Scientist: The target is a DM2 domain-containing protein from a candidate division WOR-3 bacterium.

Target sequence: MPRGQALMNRTVKLTEAMQPVFGPGKTIKVRDINKKLWAYIKKHKLMSGEGPLMKRTIKLTPELQALMGKKVSVKVGEMMKLLWKYINANKLF

Starting nanobody sequence: QVQLQESGGGLVQAGGSLRLSCAASGTTFIIFLMGWYRQAPGKEREFVAAILDEGYTSYADSVKGRFTISRDNAKNTVYLQMNSLKPEDTAVYYCAVELLLAARARLYEYWGQGTQVTVSS

The predicted pose of the binder on its target:
């Protein structure tokens, strides 16, 4: 049974729609997905709200909407779930 | 399942420092967020600090500049360095983690049992 660290070394395939957020490669390691996502969020100043991070709100750019659905914004917890739902639905992992 | 082991609480005089630790052990999950909450007697549990697996941090306004959260991903351990402690910081401090089970796109939230911090004047 793989440990969480071994899972972090596995790769995810990148669709063209993912590249504006995650970079121009064909794959990315699991460990780098969160790093790239949060760098994108910080760069574009998309997070708002106070208190627990999971309850804060992320504004969805058109690039994020391509992955997560046509919503103006979502909570951080929902954003994480929607990203992995997209990955799984497209058989990228 | 994940097990959380908190340590570092105790009694300290106002102006003093404590360092809390919380080690997460378990299998097959991505621990992407670790954090600290606190609850004083008769009050609601409140957010203190959180850190993402890539290092982004956030703090409650009441602790900014005094508390520092950090994380050792190799040990799956989160730390809370508490400086310039005040009697108002007296509470049970809880470690919390957010886990992602990637294959099911599901999040799980786990809480420690808490460690008492008491700041005397």
């Amino acid at each position: 049974m793989p440990r969480g660290q071994a899972l972090m070394n596995r790769t995810v395939k990148l669709t063209e729609a993912m590249q504006p957020v995650f970079g121009p490669g064909k794959t990315i390691k699991v460990r780098d997905i969160n790093k790239k996502l949060w760098a994108y969020i910080k760069k574009h100043k998309l997070m708002s709200g106070e208190g627990p991070l999971m309850k804060r709100t992320i504004k969805l750019t058109p690039e994020l909407q391509a992955l997560m659905g046509k919503k103006v914004s979502v909570k951080v917890g929902e954003m994480m779930k929607l990203l992995w739902k997209y990955i799984n639905a497209n058989k990228l992992f | 399942q994940v097990q959380l082991q908190e340590s570092g609480g105790g009694l300290v005089q106002a102006g003093g420092s404590l360092r809390l630790s919380c080690a997460a052990s378990g299998t097959t999950f991505i621990i992407f967020l670790m954090g600290w909450y606190r609850q004083a007697p008769g009050k609601e549990r409140e957010f203190v600090a959180a850190i993402l697996d890539e290092g982004y941090t956030s703090y409650a306004d009441s602790v900014k500049g005094r508390f520092t959260i950090s994380r050792d991903n190799a040990k799956n351990t989160v730390y809370l360095q508490m400086n310039s402690l005040k009697p108002e910081d007296t509470a049970v401090y809880y470690c919390a983690v957010e886990l992602l089970l990637a294959a099911r796109a599901r999040l799980y939230e786990y809480w420690g049992q808490g460690t008492q911090v008491t700041v005397s004047s």

All structures and binding outcomes here are computed, not measured.

What happens with the binder swaps Leu33→Phe in CDR1, and Ala102→Ile and Ala103→Ser in CDR3?

Colleague: Predicted binding is weaker than for the starting design. Originally, Leu33 rests against target Leu53 and Met54, while Ala102 meets target Trp84 and makes a backbone hydrogen bond to Asn88. The candidate cannot be placed reliably, so the swap responsible is unclear.

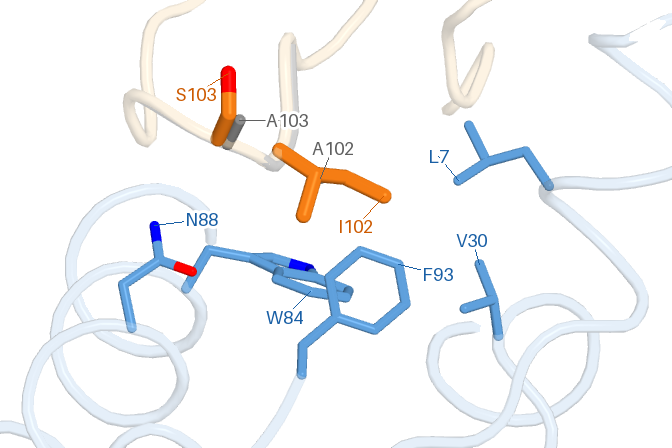
Ala102→Ile and Ala103→Ser near target Trp84 and Asn88, with old side chains gray, new ones orange and target residues blue. Dashes in these pictures mark polar contacts in a single prediction; the text goes by what most predictions agree on, which may be fewer bonds.

Scientist: What about Leu52→Ser and Glu54→Leu in CDR2, with Glu98→Ala in CDR3?

Colleague: Predicted affinity falls. Before the swaps, binder Leu52 and Glu54 both lie against target Trp38, and binder Glu98 against target Met54. Shortening two of these side chains may remove useful packing, though no dependable structure emerges to confirm it.

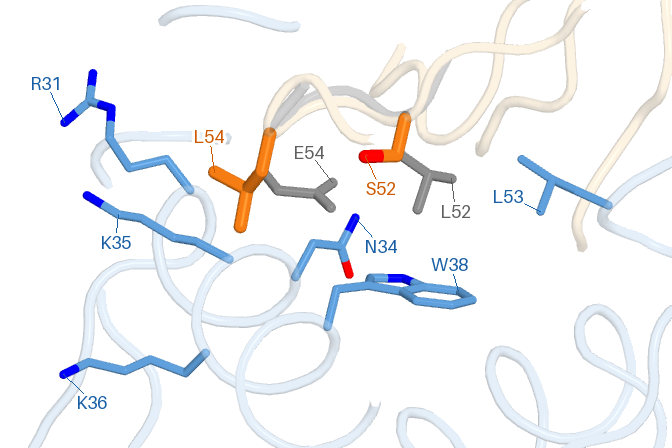
Glu54→Leu and Leu52→Ser, overlaid on the earlier pose, near target Lys35, Trp38 and Leu53.

Scientist: And Phe32→Tyr, Asp53→Tyr and Glu98→Phe, one in each loop?

Colleague: This candidate is less likely to bind, by the model. Binder Phe32 normally sits against target Met54 and Met80, a greasy spot that may not welcome a hydroxyl. The other new rings could also cause crowding, but the pose is uncertain.

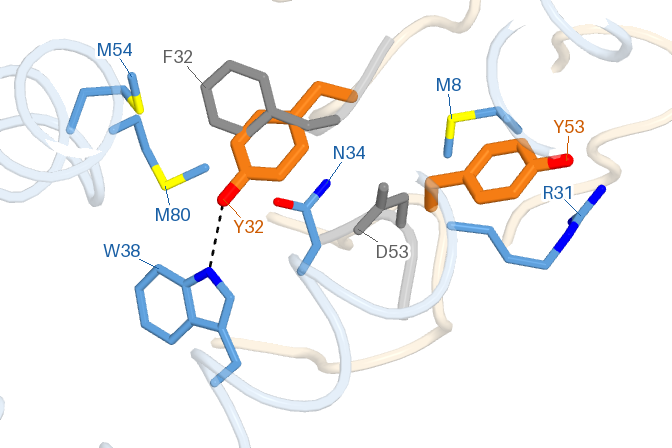
Phe32→Tyr and Asp53→Tyr near target Asn34, Met54 and Met80.

Scientist: Suppose CDR2 takes Asp53→Pro, Ser58→Tyr and Tyr59→Asn.

Colleague: Predicted binding weakens. Of the original three, only Ser58 makes substantial contact, with target Leu53. Proline might distort the loop, or tyrosine might not fit, but the model settles on no clear arrangement.

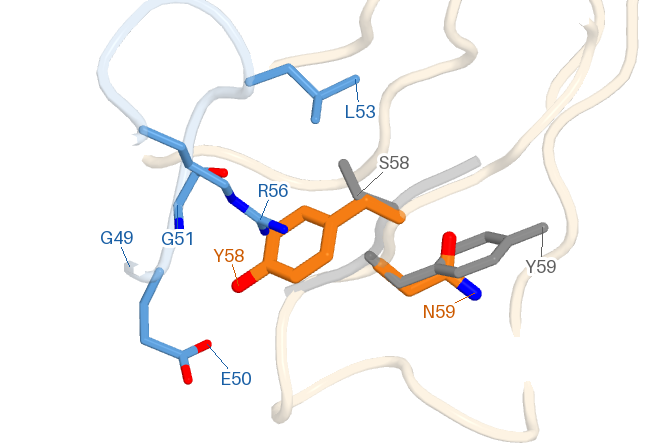
Ser58→Tyr and Tyr59→Asn, overlaid on the earlier pose, near target Gly51, Leu53 and Arg56.

Scientist: What does Glu54→Asn do alone?

Colleague: It lowers predicted affinity, so the starting design stays. The glutamate lies along target Lys35 and Trp38. Asparagine is shorter and uncharged, so it plausibly loses reach and attraction to the lysine, although its own placement is unreliable.

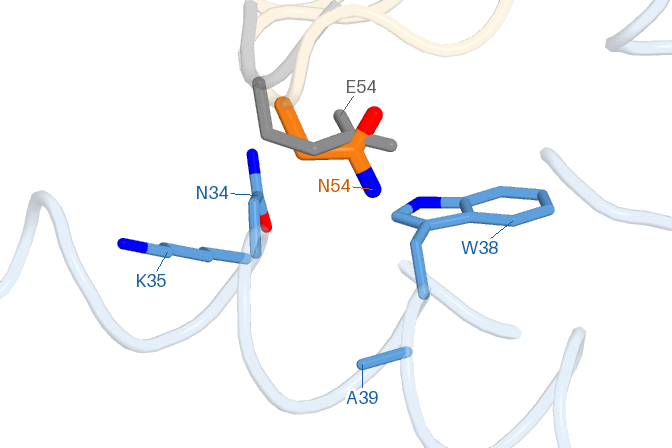
Glu54→Asn, overlaid on the earlier pose, beside target Lys35 and Trp38.

Scientist: How about Leu52→Ile, Asp53→Ser and Gly55→Asp in CDR2?

Colleague: Predicted affinity rises sharply, making this the best design so far. Where glycine has no stable contact, Asp55 forms a salt bridge with target Lys42. Ile52 still meets target Trp38 and Leu53, and Ser53 gives up only faint contacts. Binder Tyr56 also gains a hydrogen bond to the target's Lys42 backbone, and binder Leu100 reaches target Met80. The salt bridge is a likely contributor, but it is not isolated, and all three swaps carry forward.

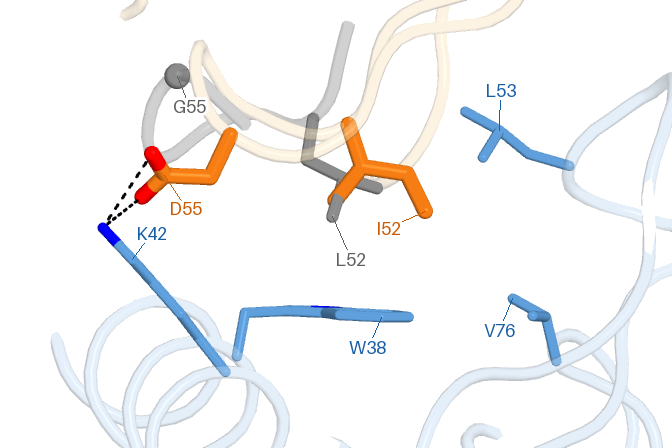
Leu52→Ile and Gly55→Asp with target Trp38, Lys42 and Leu53.

Scientist: On that design, what about the neighboring swap Tyr56→Phe?

Colleague: Predicted binding is stronger, and the swap is kept. The hydrogen bond disappears, but the ring stays against target Trp38, Ile41, Lys42 and Met47. Perhaps in this largely nonpolar site the bond does not repay the cost of stripping water from the hydroxyl.

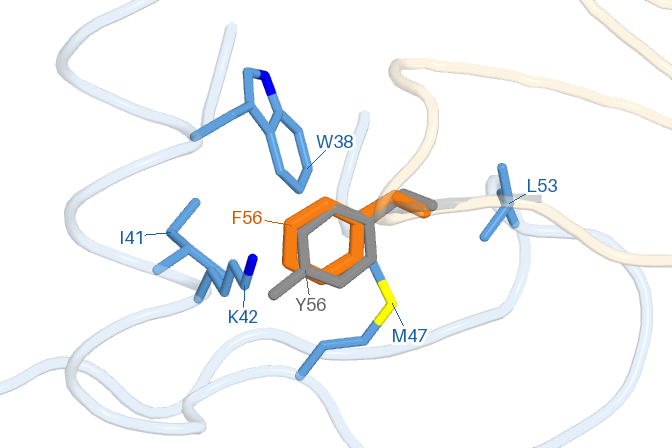
Tyr56→Phe among target Trp38, Ile41, Lys42 and Met47.

Scientist: And Gly26→Phe and Ile30→Leu in CDR1, together with Phe56→Val?

Colleague: The candidate is far less likely to bind, by the model. Val56 touches target Trp38 and Leu53 but loses Ile41, Lys42 and Met47, suggesting it is too small. Phe26 only grazes the target, Leu30 trades target Met8 for Leu7, and binder Leu100 leaves target Met80.

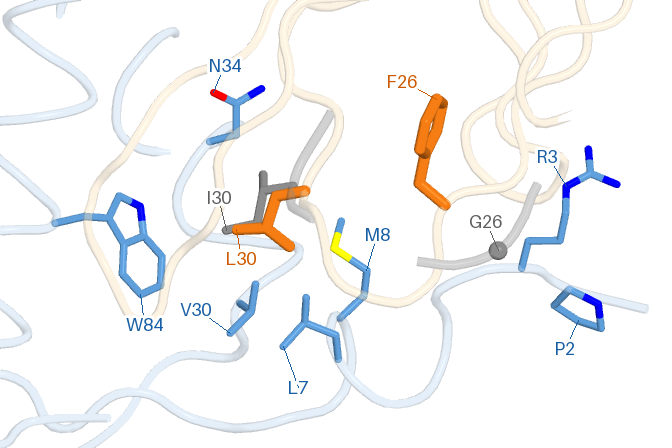
Ile30→Leu and Gly26→Phe near target Arg3, Leu7, Val30 and Trp84.

Scientist: What comes of Phe32→Arg, Leu33→Phe and Phe56→Asp?

Colleague: A steep fall in predicted affinity, with no trustworthy pose. Two rings that cover hydrophobic target residues, including Met54, Met80 and Trp38, become charged groups. Burying those charges is probably costly, though the bulkier binder residue 33 may contribute.

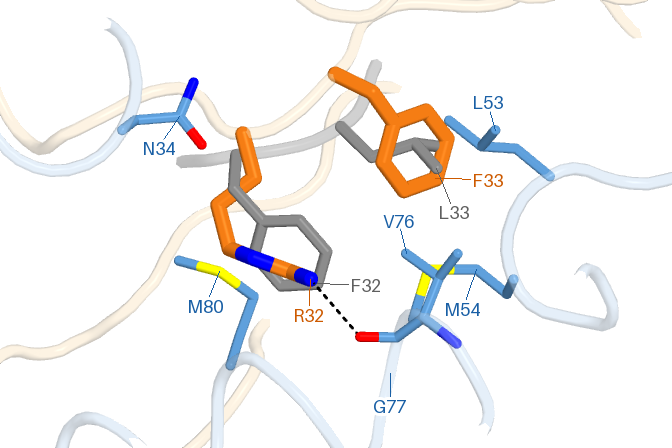
Phe32→Arg and Leu33→Phe near target Leu53, Met54 and Met80.

Scientist: In CDR3, what about Ala102→Pro, Ala103→His and Glu109→Arg?

Colleague: Predicted affinity rises, and all three join the best design so far. The backbone hydrogen bonds to target Asn88 persist. Pro102 adds target Leu7 to its contacts with Trp84 and Phe93, His103 reaches target Phe93, and Arg109 brushes target Met54. Proline may also stiffen the loop, but the contributions cannot be separated.

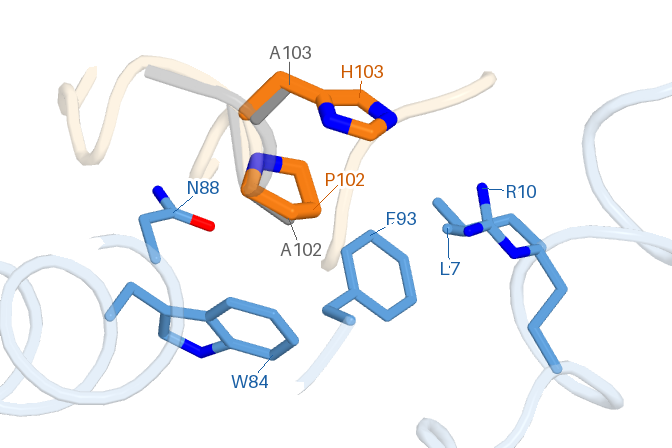
Ala102→Pro and Ala103→His with target Leu7, Trp84, Asn88 and Phe93.

Scientist: How does Glu98→Asp fare?

Colleague: Predicted binding is weaker. Both side chains meet target Met54 and carry the same charge, so the contacts leave this unexplained. Glutamate's extra methylene may simply fit better.

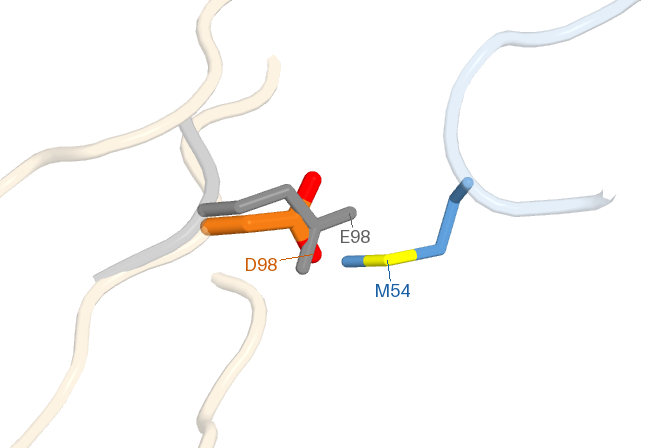
Glu98→Asp beside target Met54.

Scientist: And Thr28→Asp in CDR1?

Colleague: Predicted affinity is essentially unchanged, and the threonine stays. Either residue only skims target Leu7, so there seems little to gain or lose.

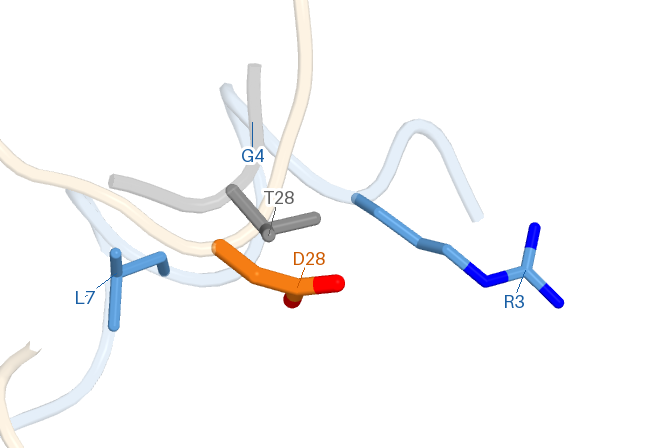
Thr28→Asp near target Arg3, Gly4 and Leu7.

Scientist: What if Phe29→Ala and Phe32→Asp in CDR1 accompany His103→Ser?

Colleague: That candidate is less likely to bind, by the model. Asp32 gains hydrogen bonds to target Asn34 and Trp38 but loses Met54, Ser103 loses target Phe93, and Ala29 remains peripheral. The new polar bonds apparently fail to make up for the lost ring packing.

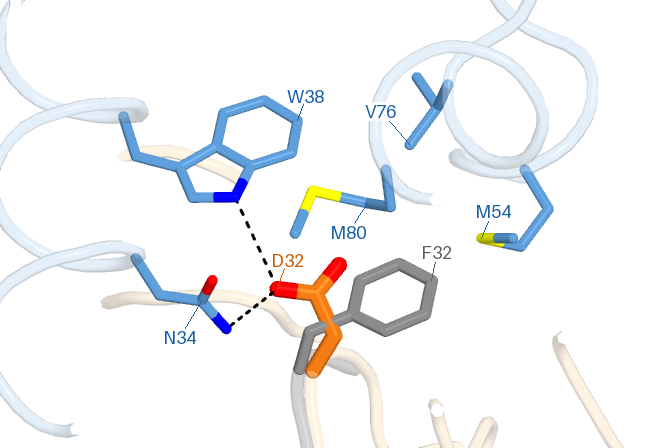
Phe32→Asp among target Asn34, Trp38, Met54 and Met80.

Scientist: Take Ile52→Val and Ser58→Pro in CDR2, with Leu107→Trp in CDR3.

Colleague: Predicted binding is much weaker. Trp107 adds contacts with target Met54 and Met80 and a hydrogen bond to the Gly77 backbone. However, Val52 loses target Leu53, Pro58 lacks serine's hydrogen bond to that residue's backbone, and binder Asp55 loses its salt bridge. The loosening of CDR2 seems to outweigh the gains.

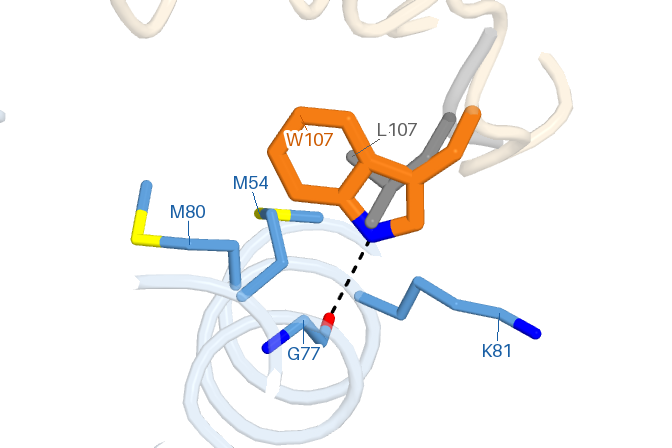
Leu107→Trp with target Met54, Gly77, Met80 and Lys81.

Scientist: What about Ile30→Pro, Leu33→Ile and Ser58→Lys?

Colleague: Predicted affinity drops a long way. Pro30 loses target Trp84, and Ile33 loses target Leu53. Lys58 hydrogen-bonds to the target backbone at Glu50 instead of Leu53, and lies near target Arg56, which may repel it. CDR3 also sheds contacts, and new ones near the target's N-terminus appear not to compensate.

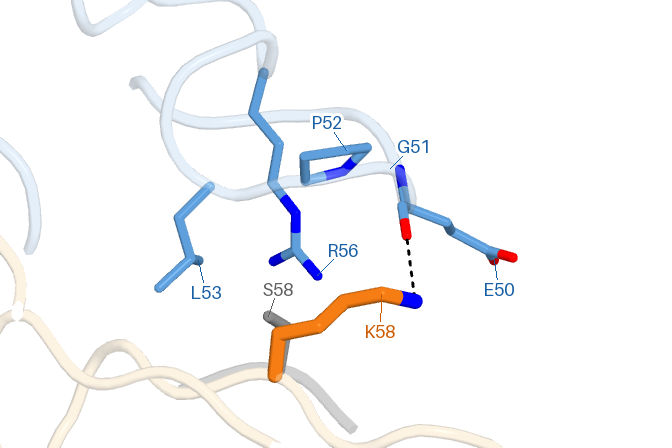
Ser58→Lys near target Glu50, Leu53 and Arg56.

Scientist: And Thr28→Asp and Glu98→Asp combined with His103→Ala?

Colleague: Together they weaken predicted binding. Asp28 stays marginal, Asp98 hardly reaches target Met54, and Ala103 keeps the backbone bond to target Asn88 but loses Phe93. Since Glu98→Asp is unfavorable alone, this does not establish a need for histidine.

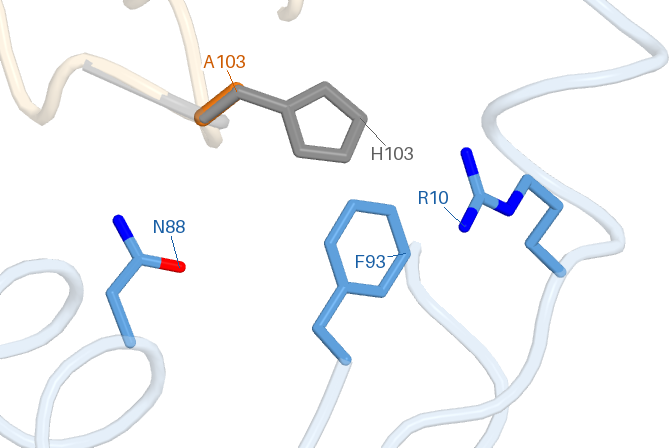
His103→Ala near target Arg10, Asn88 and Phe93.

Scientist: How about Ala50→Ile in CDR2, with Arg104→Glu and Arg106→Gln in CDR3?

Colleague: By the model, this is far less likely to bind. Ile50 presses against target Pro52 and Leu53, while binder Leu33 loses target Leu53 and binder Glu98 loses target Met54, so the added bulk may displace its neighbors. The arginines make only light contact, but the change in charge could matter too.

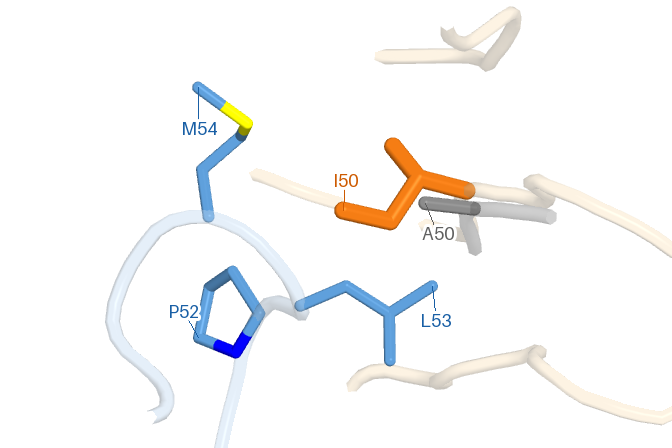
Ala50→Ile beside target Pro52, Leu53 and Met54.

Scientist: What do Thr28→Ala, Phe32→Leu and Arg109→Ile do?

Colleague: Predicted affinity falls. Leu32 keeps target Met80 but loses Met54, which Ile109 also fails to touch, while Ala28 changes little. Leucine is hydrophobic, but may be too small to span both methionines.

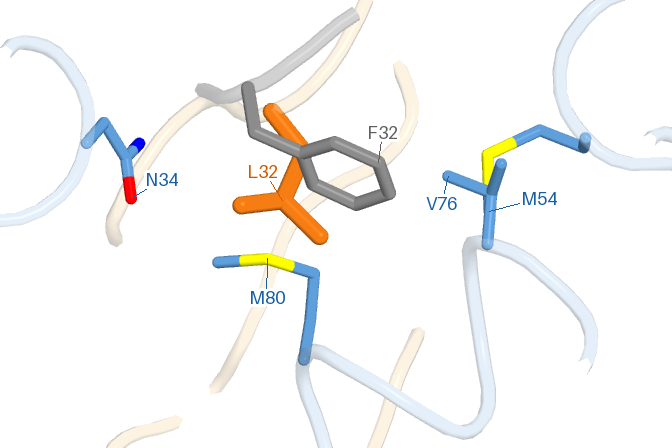
Phe32→Leu near target Met54, Val76 and Met80.

Scientist: And Gly26→Ser in CDR1, with Leu99→Ala and Leu107→Thr in CDR3?

Colleague: Predicted binding is stronger, and all three are kept. The contacts do not explain why. Ser26 just grazes target Gly4, binder position 99 has no lasting contact either way, and Thr107 retains target Lys81 but loses Gly77. Binder His103 even slips off target Phe93.

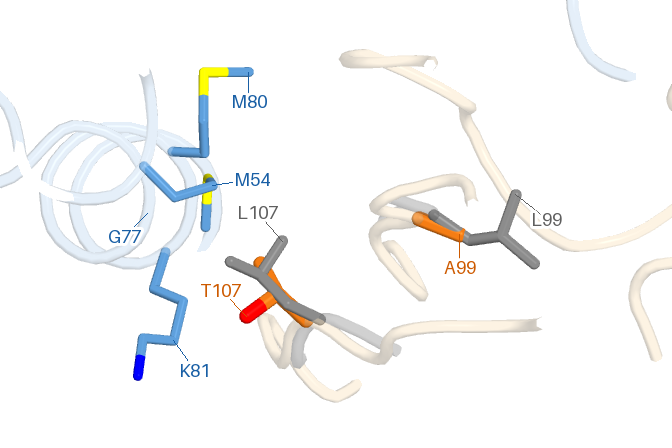
Leu107→Thr and Leu99→Ala with target Met54, Gly77, Met80 and Lys81.

Scientist: Which design is best overall?

Colleague: That one, with a confidently modelled interface and far stronger predicted binding than the start. It carries Gly26→Ser, Leu52→Ile, Asp53→Ser, Gly55→Asp, Tyr56→Phe, Leu99→Ala, Ala102→Pro, Ala103→His, Leu107→Thr and Glu109→Arg.

Its sequence: QVQLQESGGGLVQAGGSLRLSCAASSTTFIIFLMGWYRQAPGKEREFVAAIISEDFTSYADSVKGRFTISRDNAKNTVYLQMNSLKPEDTAVYYCAVEALLPHRARTYRYWGQGTQVTVSS

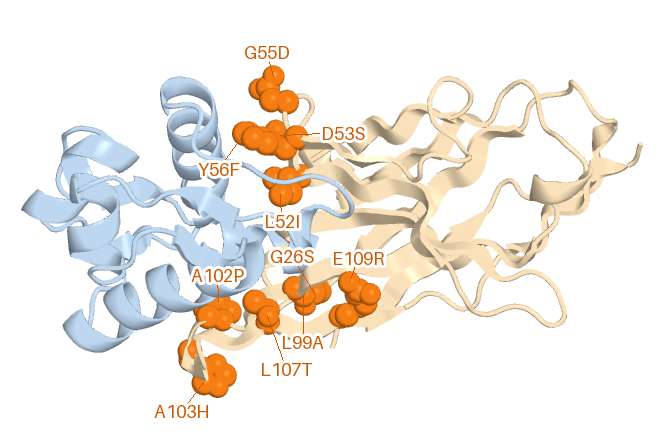
The final complex, with the target pale blue, the binder pale orange and side chains that differ from the start as orange spheres.

Scientist: So what does this target want from a binder?

Colleague: The predictions favor well-fitted hydrophobic contacts with a few polar anchors. In CDR2, that means Ile52 against target Trp38 and Leu53, and phenylalanine rather than tyrosine at 56, against target Trp38 and Met47. Alongside them, an acidic Asp55 pairs with target Lys42, and a small Ser58 hydrogen-bonds to the target's Leu53 backbone.

In CDR1, nonpolar Ile30 meets target Val30 and Trp84, while Phe32 and Leu33 together cover target Leu53, Met54 and Met80. In CDR3, the longer glutamate is preferred to aspartate at 98. Binder Leu100, Pro102 and Ala105 gather around target Trp84, and positions 102 and 103 make backbone hydrogen bonds to target Asn88.

The predictions disfavor smaller or charged replacements for binder Phe32 and Phe56, proline or large side chains at 58, and extra bulk at 50, though these cautions all come from combined swaps. New contacts are not enough to raise predicted affinity when they come at the expense of these anchors.